Biochemist: The target is a tRNA (guanine(46)-N(7))-methyltransferase from Nitrososphaerota, possibly just one domain. Its sequence: MRKKIPFVPSPHDVVEKMLSIADPKPDELLIDLGSGDGRIVISAAKDYRCRSLGVEIEDTLIDHSMRRVQRLGLKNVKIVKADLYRFDPSNADIVTLYLLPETLRALKPKLLNLKRGARIICHDYKMPGLEPDEIYVVKSRTTGRNHLIYLYEID

The starting design is a 90-residue minibinder: QKNKKERYNMELKGKFKKDGTVKVKLKFYEGGKLKKKLKGTLSRKKFKKFFDEAIKLKTIINEYDIDIDEAAEMMMEVADNGELEIEDEQ

The two are predicted to dock like this:
Amino acid sequence: MRKKIPFVPSPHDVVEKMLSIADPKPDELLIDLGSGDGRIVISAAKDYRCRSLGVEIEDTLIDHSMRRVQRLGLKNVKIVKADLYRFDPSNADIVTLYLLPETLRALKPKLLNLKRGARIICHDYKMPGLEPDEIYVVKSRTTGRNHLIYLYEID
Amino acid sequence: QKNKKERYNMELKGKFKKDGTVKVKLKFYEGGKLKKKLKGTLSRKKFKKFFDEAIKLKTIINEYDIDIDEAAEMMMEVADNGELEIEDEQ
């Protein structure tokens, strides 16, 4: 049966590549819209020492990710219960997304208004109607298939 | 990658430029070690074809044990030879 890619978490090796492309600095804030089990925000904080914020609406996923953050002693990670359509990401230096095209279309105006120097990293789905600044192909050992990563830089 | 099935790996990057071209980098690894790199600039149309062919090659390179030199030559042919450079990493 088919499980849509947006409903499956980004594989850990894809997350590693997304973060290497984003190259978060310690004084930067990464926001993951639809943070799931927190794997992106946790890895960013742990491996790059940046601040990170996960936006998630499902209580079960929030509880899971918060327990992991607490267990790892990470003080630079926050998980917020919020509707990603209404959340204001304007403070972000980096925004990561693994969302369906229609959701990306709805978020596009907010994302393009991020501060100068911000970057947007999309897994598998590009922003509709917008040419990326860079595209990468990564084969995941977890899924056995190729994944696309799109980079958009805000001027 | 201790899995014998994945002897070779390819990584593709494209950077889209305002002038209508794409700066391309395609890296070939054997056993996790970078062995060969193709780089250059392609039109968007040629990049689309190059990207599609790179995905196809990436899918079969391990199944058919395609030699990295051979793989690089195949991708150079897709780019019409004159727009990319090969760099050996030894």

Where is the site?

Structural biologist: It centres on the target's strand from Asp133 to Lys139, with Glu131, Pro132, Asn146 and Leu148 nearby. The binder pairs its first strand with that stretch and lays its first helix alongside. Every structure and effect here is computed, with no binding measurements behind it. Each design mutates the incumbent, the best binder so far.

Biochemist: Aspartate in place of Glu6 and tyrosine in place of Phe47: predicted gain, loss or wash?

Structural biologist: A large loss. In the incumbent, loop residue Glu6 forms a salt bridge with the target's Lys139, and helix residue Phe47 rests on its Ile135. Shortening the acid or adding a hydroxyl beside that hydrophobic residue could hurt, but no reliable pose emerges to distinguish them.

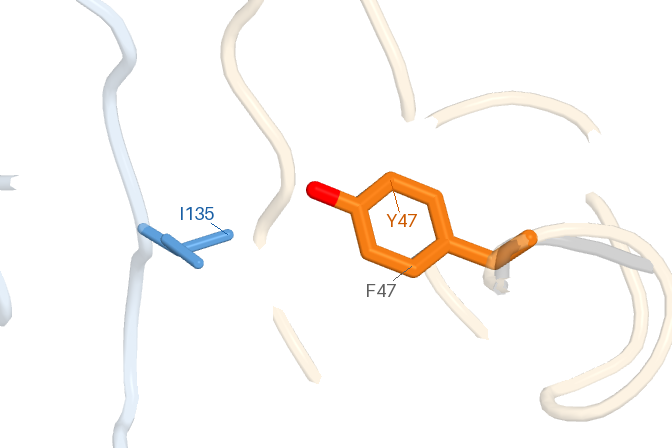
Tyrosine in place of Phe47 near Ile135, overlaid on the earlier pose, with the old side chain gray, the new one orange and target residues blue. Only one of the repeated predictions is pictured each time, with dashes for its possible hydrogen bonds; the text follows the consensus of the predictions, so the two can differ.

Biochemist: In the model, do phenylalanine in place of Leu12 and isoleucine in place of Phe16 tighten or loosen the complex?

Structural biologist: They loosen it, leaving the pose uncertain. Both original strand residues make backbone hydrogen bonds to the target: Leu12 with Val137, which it also leans on, and Phe16 with Asp133. Phe16's ring covers Glu131, Pro132 and Ile135. Either new shape may fit poorly.

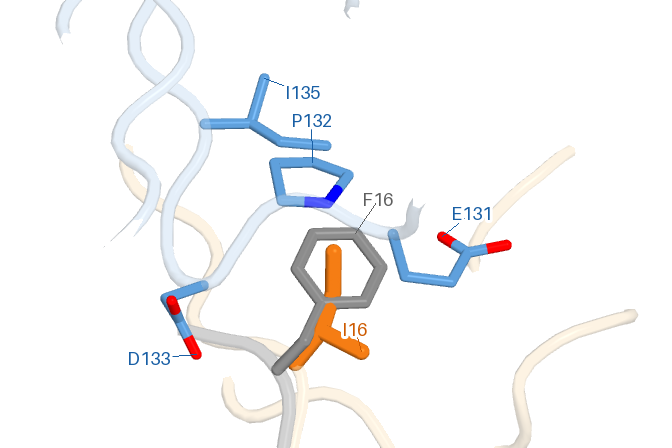
Isoleucine in place of Phe16, with the target's Glu131, Pro132, Asp133 and Ile135.

Biochemist: True or false: isoleucine in place of Leu12 and arginine in place of Lys15 change predicted binding very little.

Structural biologist: False; it improves greatly, and this becomes the incumbent. Ile12 keeps the backbone bond and packing with the target's Val137, and its branched shape generally suits strands. Lys15 only lies against the target's Glu134, whereas Arg15 adds a salt bridge. Both mutations may contribute.

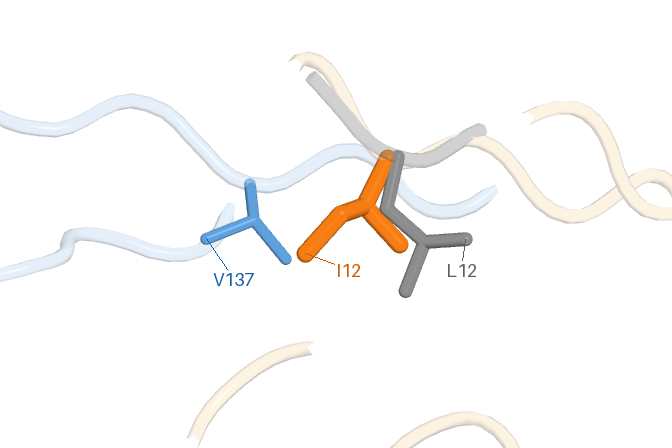
Isoleucine in place of Leu12, beside the target's Val137.

Biochemist: With tyrosine in place of Glu11 and asparagine in place of Gly14, is the binder expected to attach better?

Structural biologist: No, far less well, and it has no dependable placement. Glu11 only grazes the target's Lys17, while Gly14 bonds through its backbone to the target's Ile135. I suspect asparagine crowds the paired strands, though tyrosine could also be responsible.

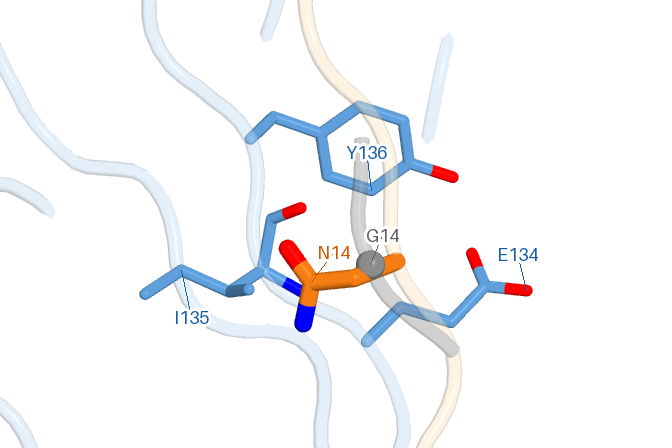
Asparagine in place of Gly14, overlaid on the earlier pose near the target's Glu134, Ile135 and Tyr136.

Biochemist: Tryptophan in place of Phe51: a computed gain, loss or wash?

Structural biologist: A loss. From the helix, Phe51 sits on the target's hydrophobic patch of Ile135, Val137 and Leu148. Tryptophan keeps those contacts and reaches Tyr136 too, so lost contacts don't explain it. Perhaps the larger ring fits less comfortably.

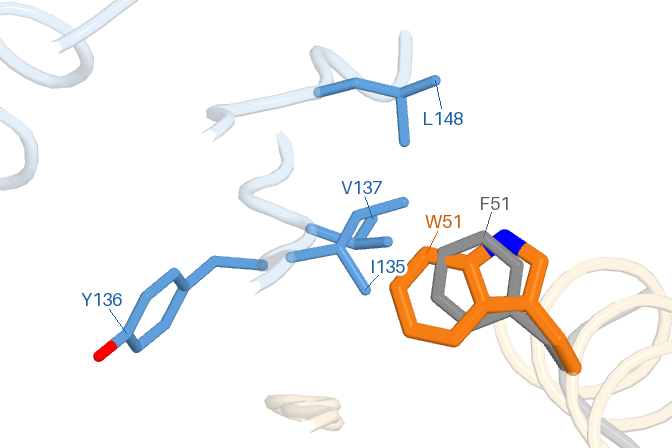
Tryptophan in place of Phe51, with the target's Ile135, Tyr136, Val137 and Leu148.

Biochemist: Do tyrosine in place of Lys13 and arginine in place of Gly14 tighten or loosen the modelled complex?

Structural biologist: They loosen it sharply, and no trustworthy pose remains. Lys13 lies against the target's Tyr136 and pairs with its Glu134, a salt bridge tyrosine cannot make. Arginine also puts considerable bulk where glycine lets the strands approach closely. Either could explain it.

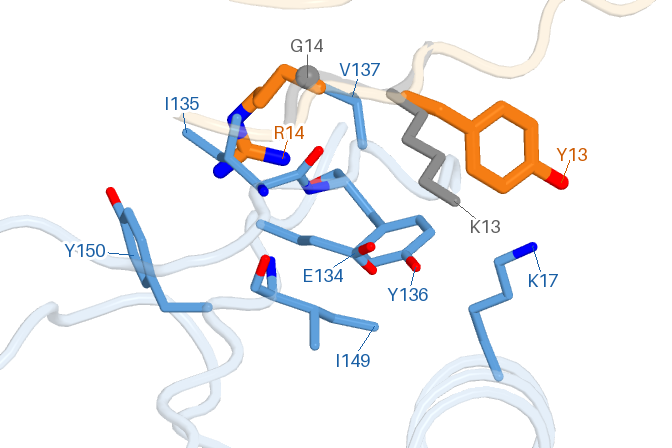
Tyrosine in place of Lys13 and arginine in place of Gly14, overlaid on the earlier pose near target residues including Glu134, Ile135 and Tyr136.

Biochemist: True or false: tyrosine in place of Glu6 and histidine in place of Arg44 barely alter predicted binding.

Structural biologist: False; it deteriorates. Tyr6 trades the salt bridge to the target's Lys139 for packing on its Arg141. On the helix, Arg44 forms a salt bridge with the target's Glu131, which the shorter, mostly neutral histidine only brushes. The binder's Lys58 gains contact with the target's Val138, but the lost charge pairs probably matter more.

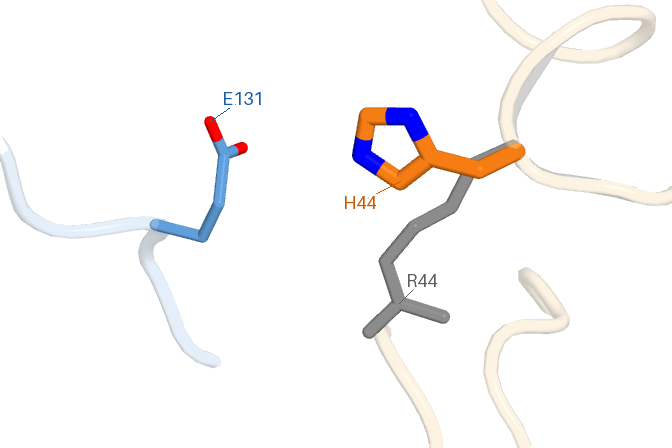
Histidine in place of Arg44, near the target's Glu131.

Biochemist: Does the model attach the binder better with lysine in place of Ile12 and tyrosine in place of Lys58?

Structural biologist: No, much less well, with no clear pose. Ile12 and helix residue Lys58 both touch the target's Val137, and Lys58 also reaches its Lys139 and Asn146. A charge at position 12 may spoil hydrophobic packing, or a rigid ring may not fit at 58.

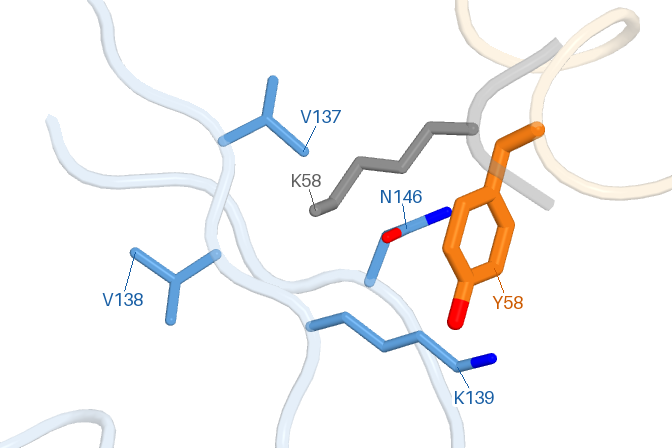
Tyrosine in place of Lys58, overlaid on the earlier pose by the target's Val137, Val138, Lys139 and Asn146.

Biochemist: Methionine in place of Lys58: gain, loss or wash in the prediction?

Structural biologist: A gain, giving a new incumbent. Methionine keeps the packing on the target's Val137 and Asn146 but here no longer touches its Lys139. It is flexible like lysine yet uncharged, which plausibly suits a spot between a hydrophobic residue and a positive one.

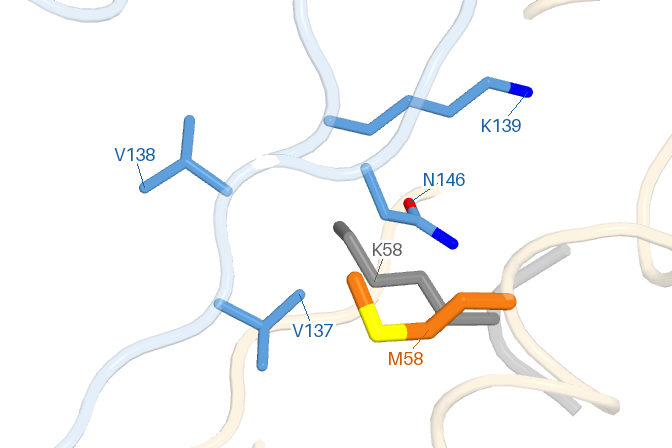
Methionine in place of Lys58, with the target's Val137, Val138, Lys139 and Asn146.

Biochemist: Is the computed complex tighter or looser with alanine in place of Gly14 and phenylalanine in place of Ile55?

Structural biologist: Much tighter, so both carry forward. Ala14 retains the backbone bond to the target's Ile135. On the helix, Ile55 touches only the target's Val137, whereas phenylalanine also reaches Asn146 and Leu148. Meanwhile, the binder's Lys13 loses the target's Glu134, and Arg44 loses its packing on Glu131 but keeps the salt bridge. Fuller hydrophobic coverage may outweigh that, though the mutations' shares are unknown.

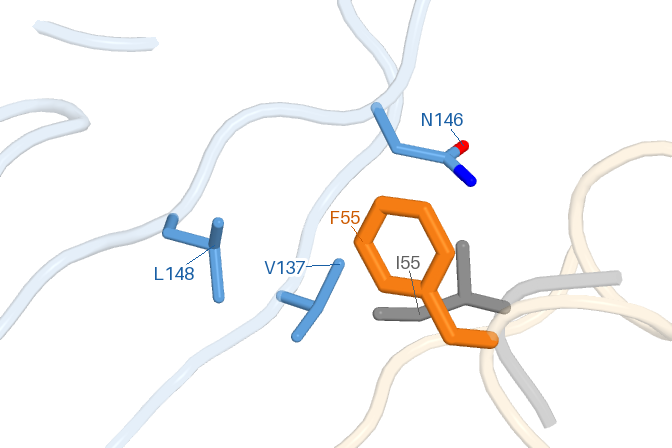
Phenylalanine in place of Ile55, against the target's Val137, Asn146 and Leu148.

Biochemist: True or false: glutamine in place of Met10 leaves predicted binding about the same.

Structural biologist: False; it weakens. Met10, on the binder's strand, skims the target's Val137, and glutamine skims Val137, Val138 and Lys139. Such faint contacts don't explain the decline.

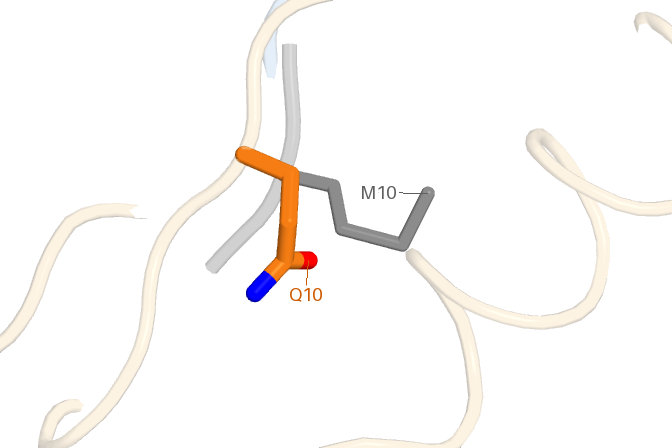
Glutamine in place of Met10, with no target residue close enough to draw.

Biochemist: Is attachment expected to improve with glutamate in place of Arg15 and threonine in place of Phe51?

Structural biologist: No, it is far worse, and the pose is unresolved. The incumbent's Arg15 forms salt bridges with the target's Glu134 and Glu153, which would likely repel glutamate. Threonine would also cover less of the target's Ile135, Val137 and Leu148 than Phe51 does. Either might suffice.

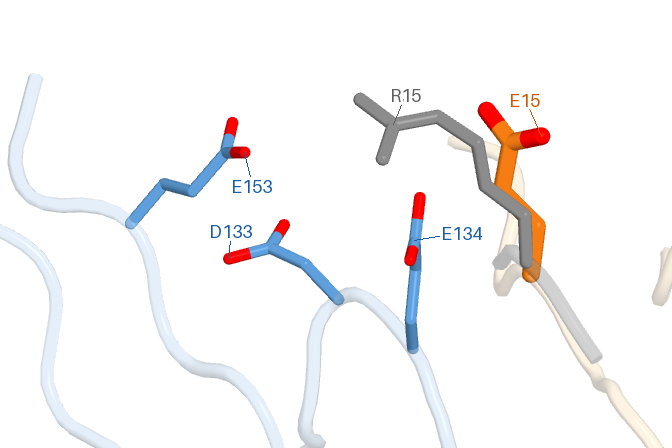
Glutamate in place of Arg15, with the target's Asp133, Glu134 and Glu153.

Biochemist: Arginine in place of Lys13 and methionine in place of Phe16: modelled gain, loss or wash?

Structural biologist: A wash, so the incumbent stays. Arg13 keeps the packing on the target's Tyr136, adds a hydrogen bond to it and restores the Glu134 salt bridge. Met16 preserves the backbone bond to the target's Asp133 and the packing on Glu131 and Ile135, and now rests on Asp133 too. Both may be neutral, or they may cancel.

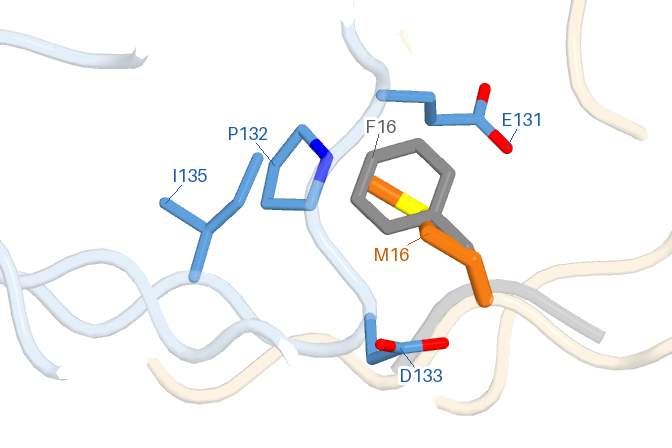
Methionine in place of Phe16, with the target's Glu131, Pro132, Asp133 and Ile135.

Biochemist: Do aspartate in place of Ala14 and tyrosine in place of Arg44 tighten or loosen the predicted complex?

Structural biologist: They loosen it greatly, with no convincing pose. Aspartate brings bulk and charge where Ala14 bonds to the backbone of the target's hydrophobic Ile135, and tyrosine cannot replace Arg44's salt bridge to the target's Glu131. Both are plausible causes.

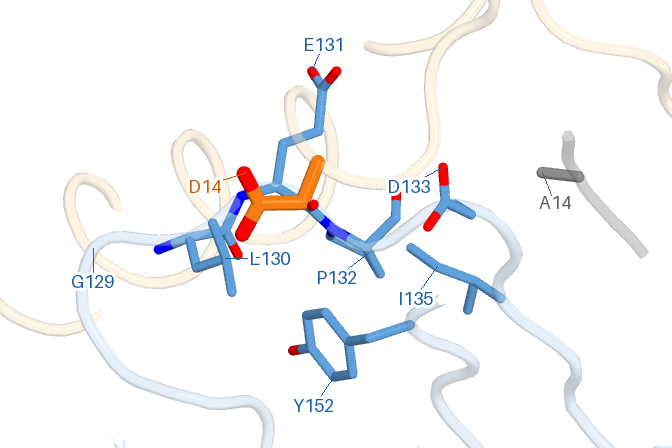
Aspartate in place of Ala14, overlaid on the earlier pose near target residues including Glu131, Asp133 and Ile135.

Biochemist: True or false: histidine in place of Lys2 and glycine in place of Ala14 hardly affect computed binding.

Structural biologist: False; it declines. Loop position 2 makes no lasting target contact either way, and glycine keeps the backbone bond to the target's Ile135. The binder's Lys13 and Phe47 regain the target's Glu134 and Ile135 respectively, but Phe55 loses Leu148. Alanine may help seat the binder, although histidine's effect isn't separated out.

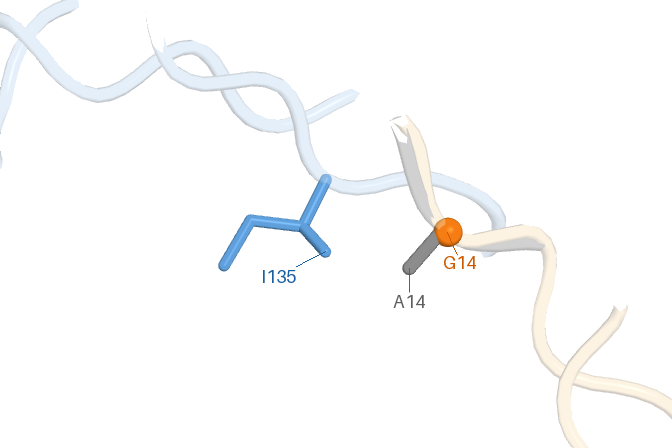
Glycine in place of Ala14, beside the target's Ile135.

Biochemist: Which design is best overall?

Structural biologist: The incumbent with Ile12, Ala14, Arg15, Phe55 and Met58. It is predicted to bind far better than the start, with a confidently modelled interface. Its sequence: QKNKKERYNMEIKARFKKDGTVKVKLKFYEGGKLKKKLKGTLSRKKFKKFFDEAFKLMTIINEYDIDIDEAAEMMMEVADNGELEIEDEQ

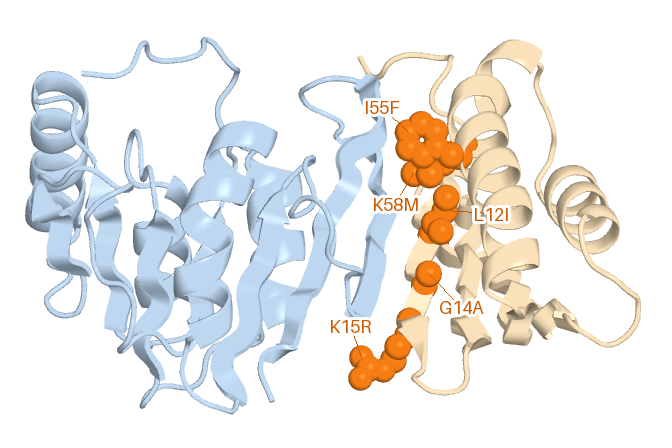
The final complex, with the target pale blue, the binder pale orange and side chains that differ from the start as orange spheres.

Biochemist: So what does this target want from a binder?

Structural biologist: The predictions favor a strand whose positions 12, 14 and 16 bond to the backbone of the target's Val137, Ile135 and Asp133. That goes with isoleucine at 12, a small residue at 14, preferably alanine, and phenylalanine or perhaps methionine at 16. On the helix, they favor Phe51, Phe55 and an uncharged, flexible Met58 over the target's Ile135, Val137, Leu148 and Asn146. Around this core, they favor complementary charges: the binder's Arg15 facing Glu134 and Glu153, Arg44 facing Glu131, and Glu6 facing Lys139.

They argue against tryptophan at 51 and glutamine at 10. Less certainly, since these come from paired mutations, they discourage anything larger than alanine at 14, charge at 12, acid at 15, a small polar residue at 51 and giving up Glu6 or Arg44.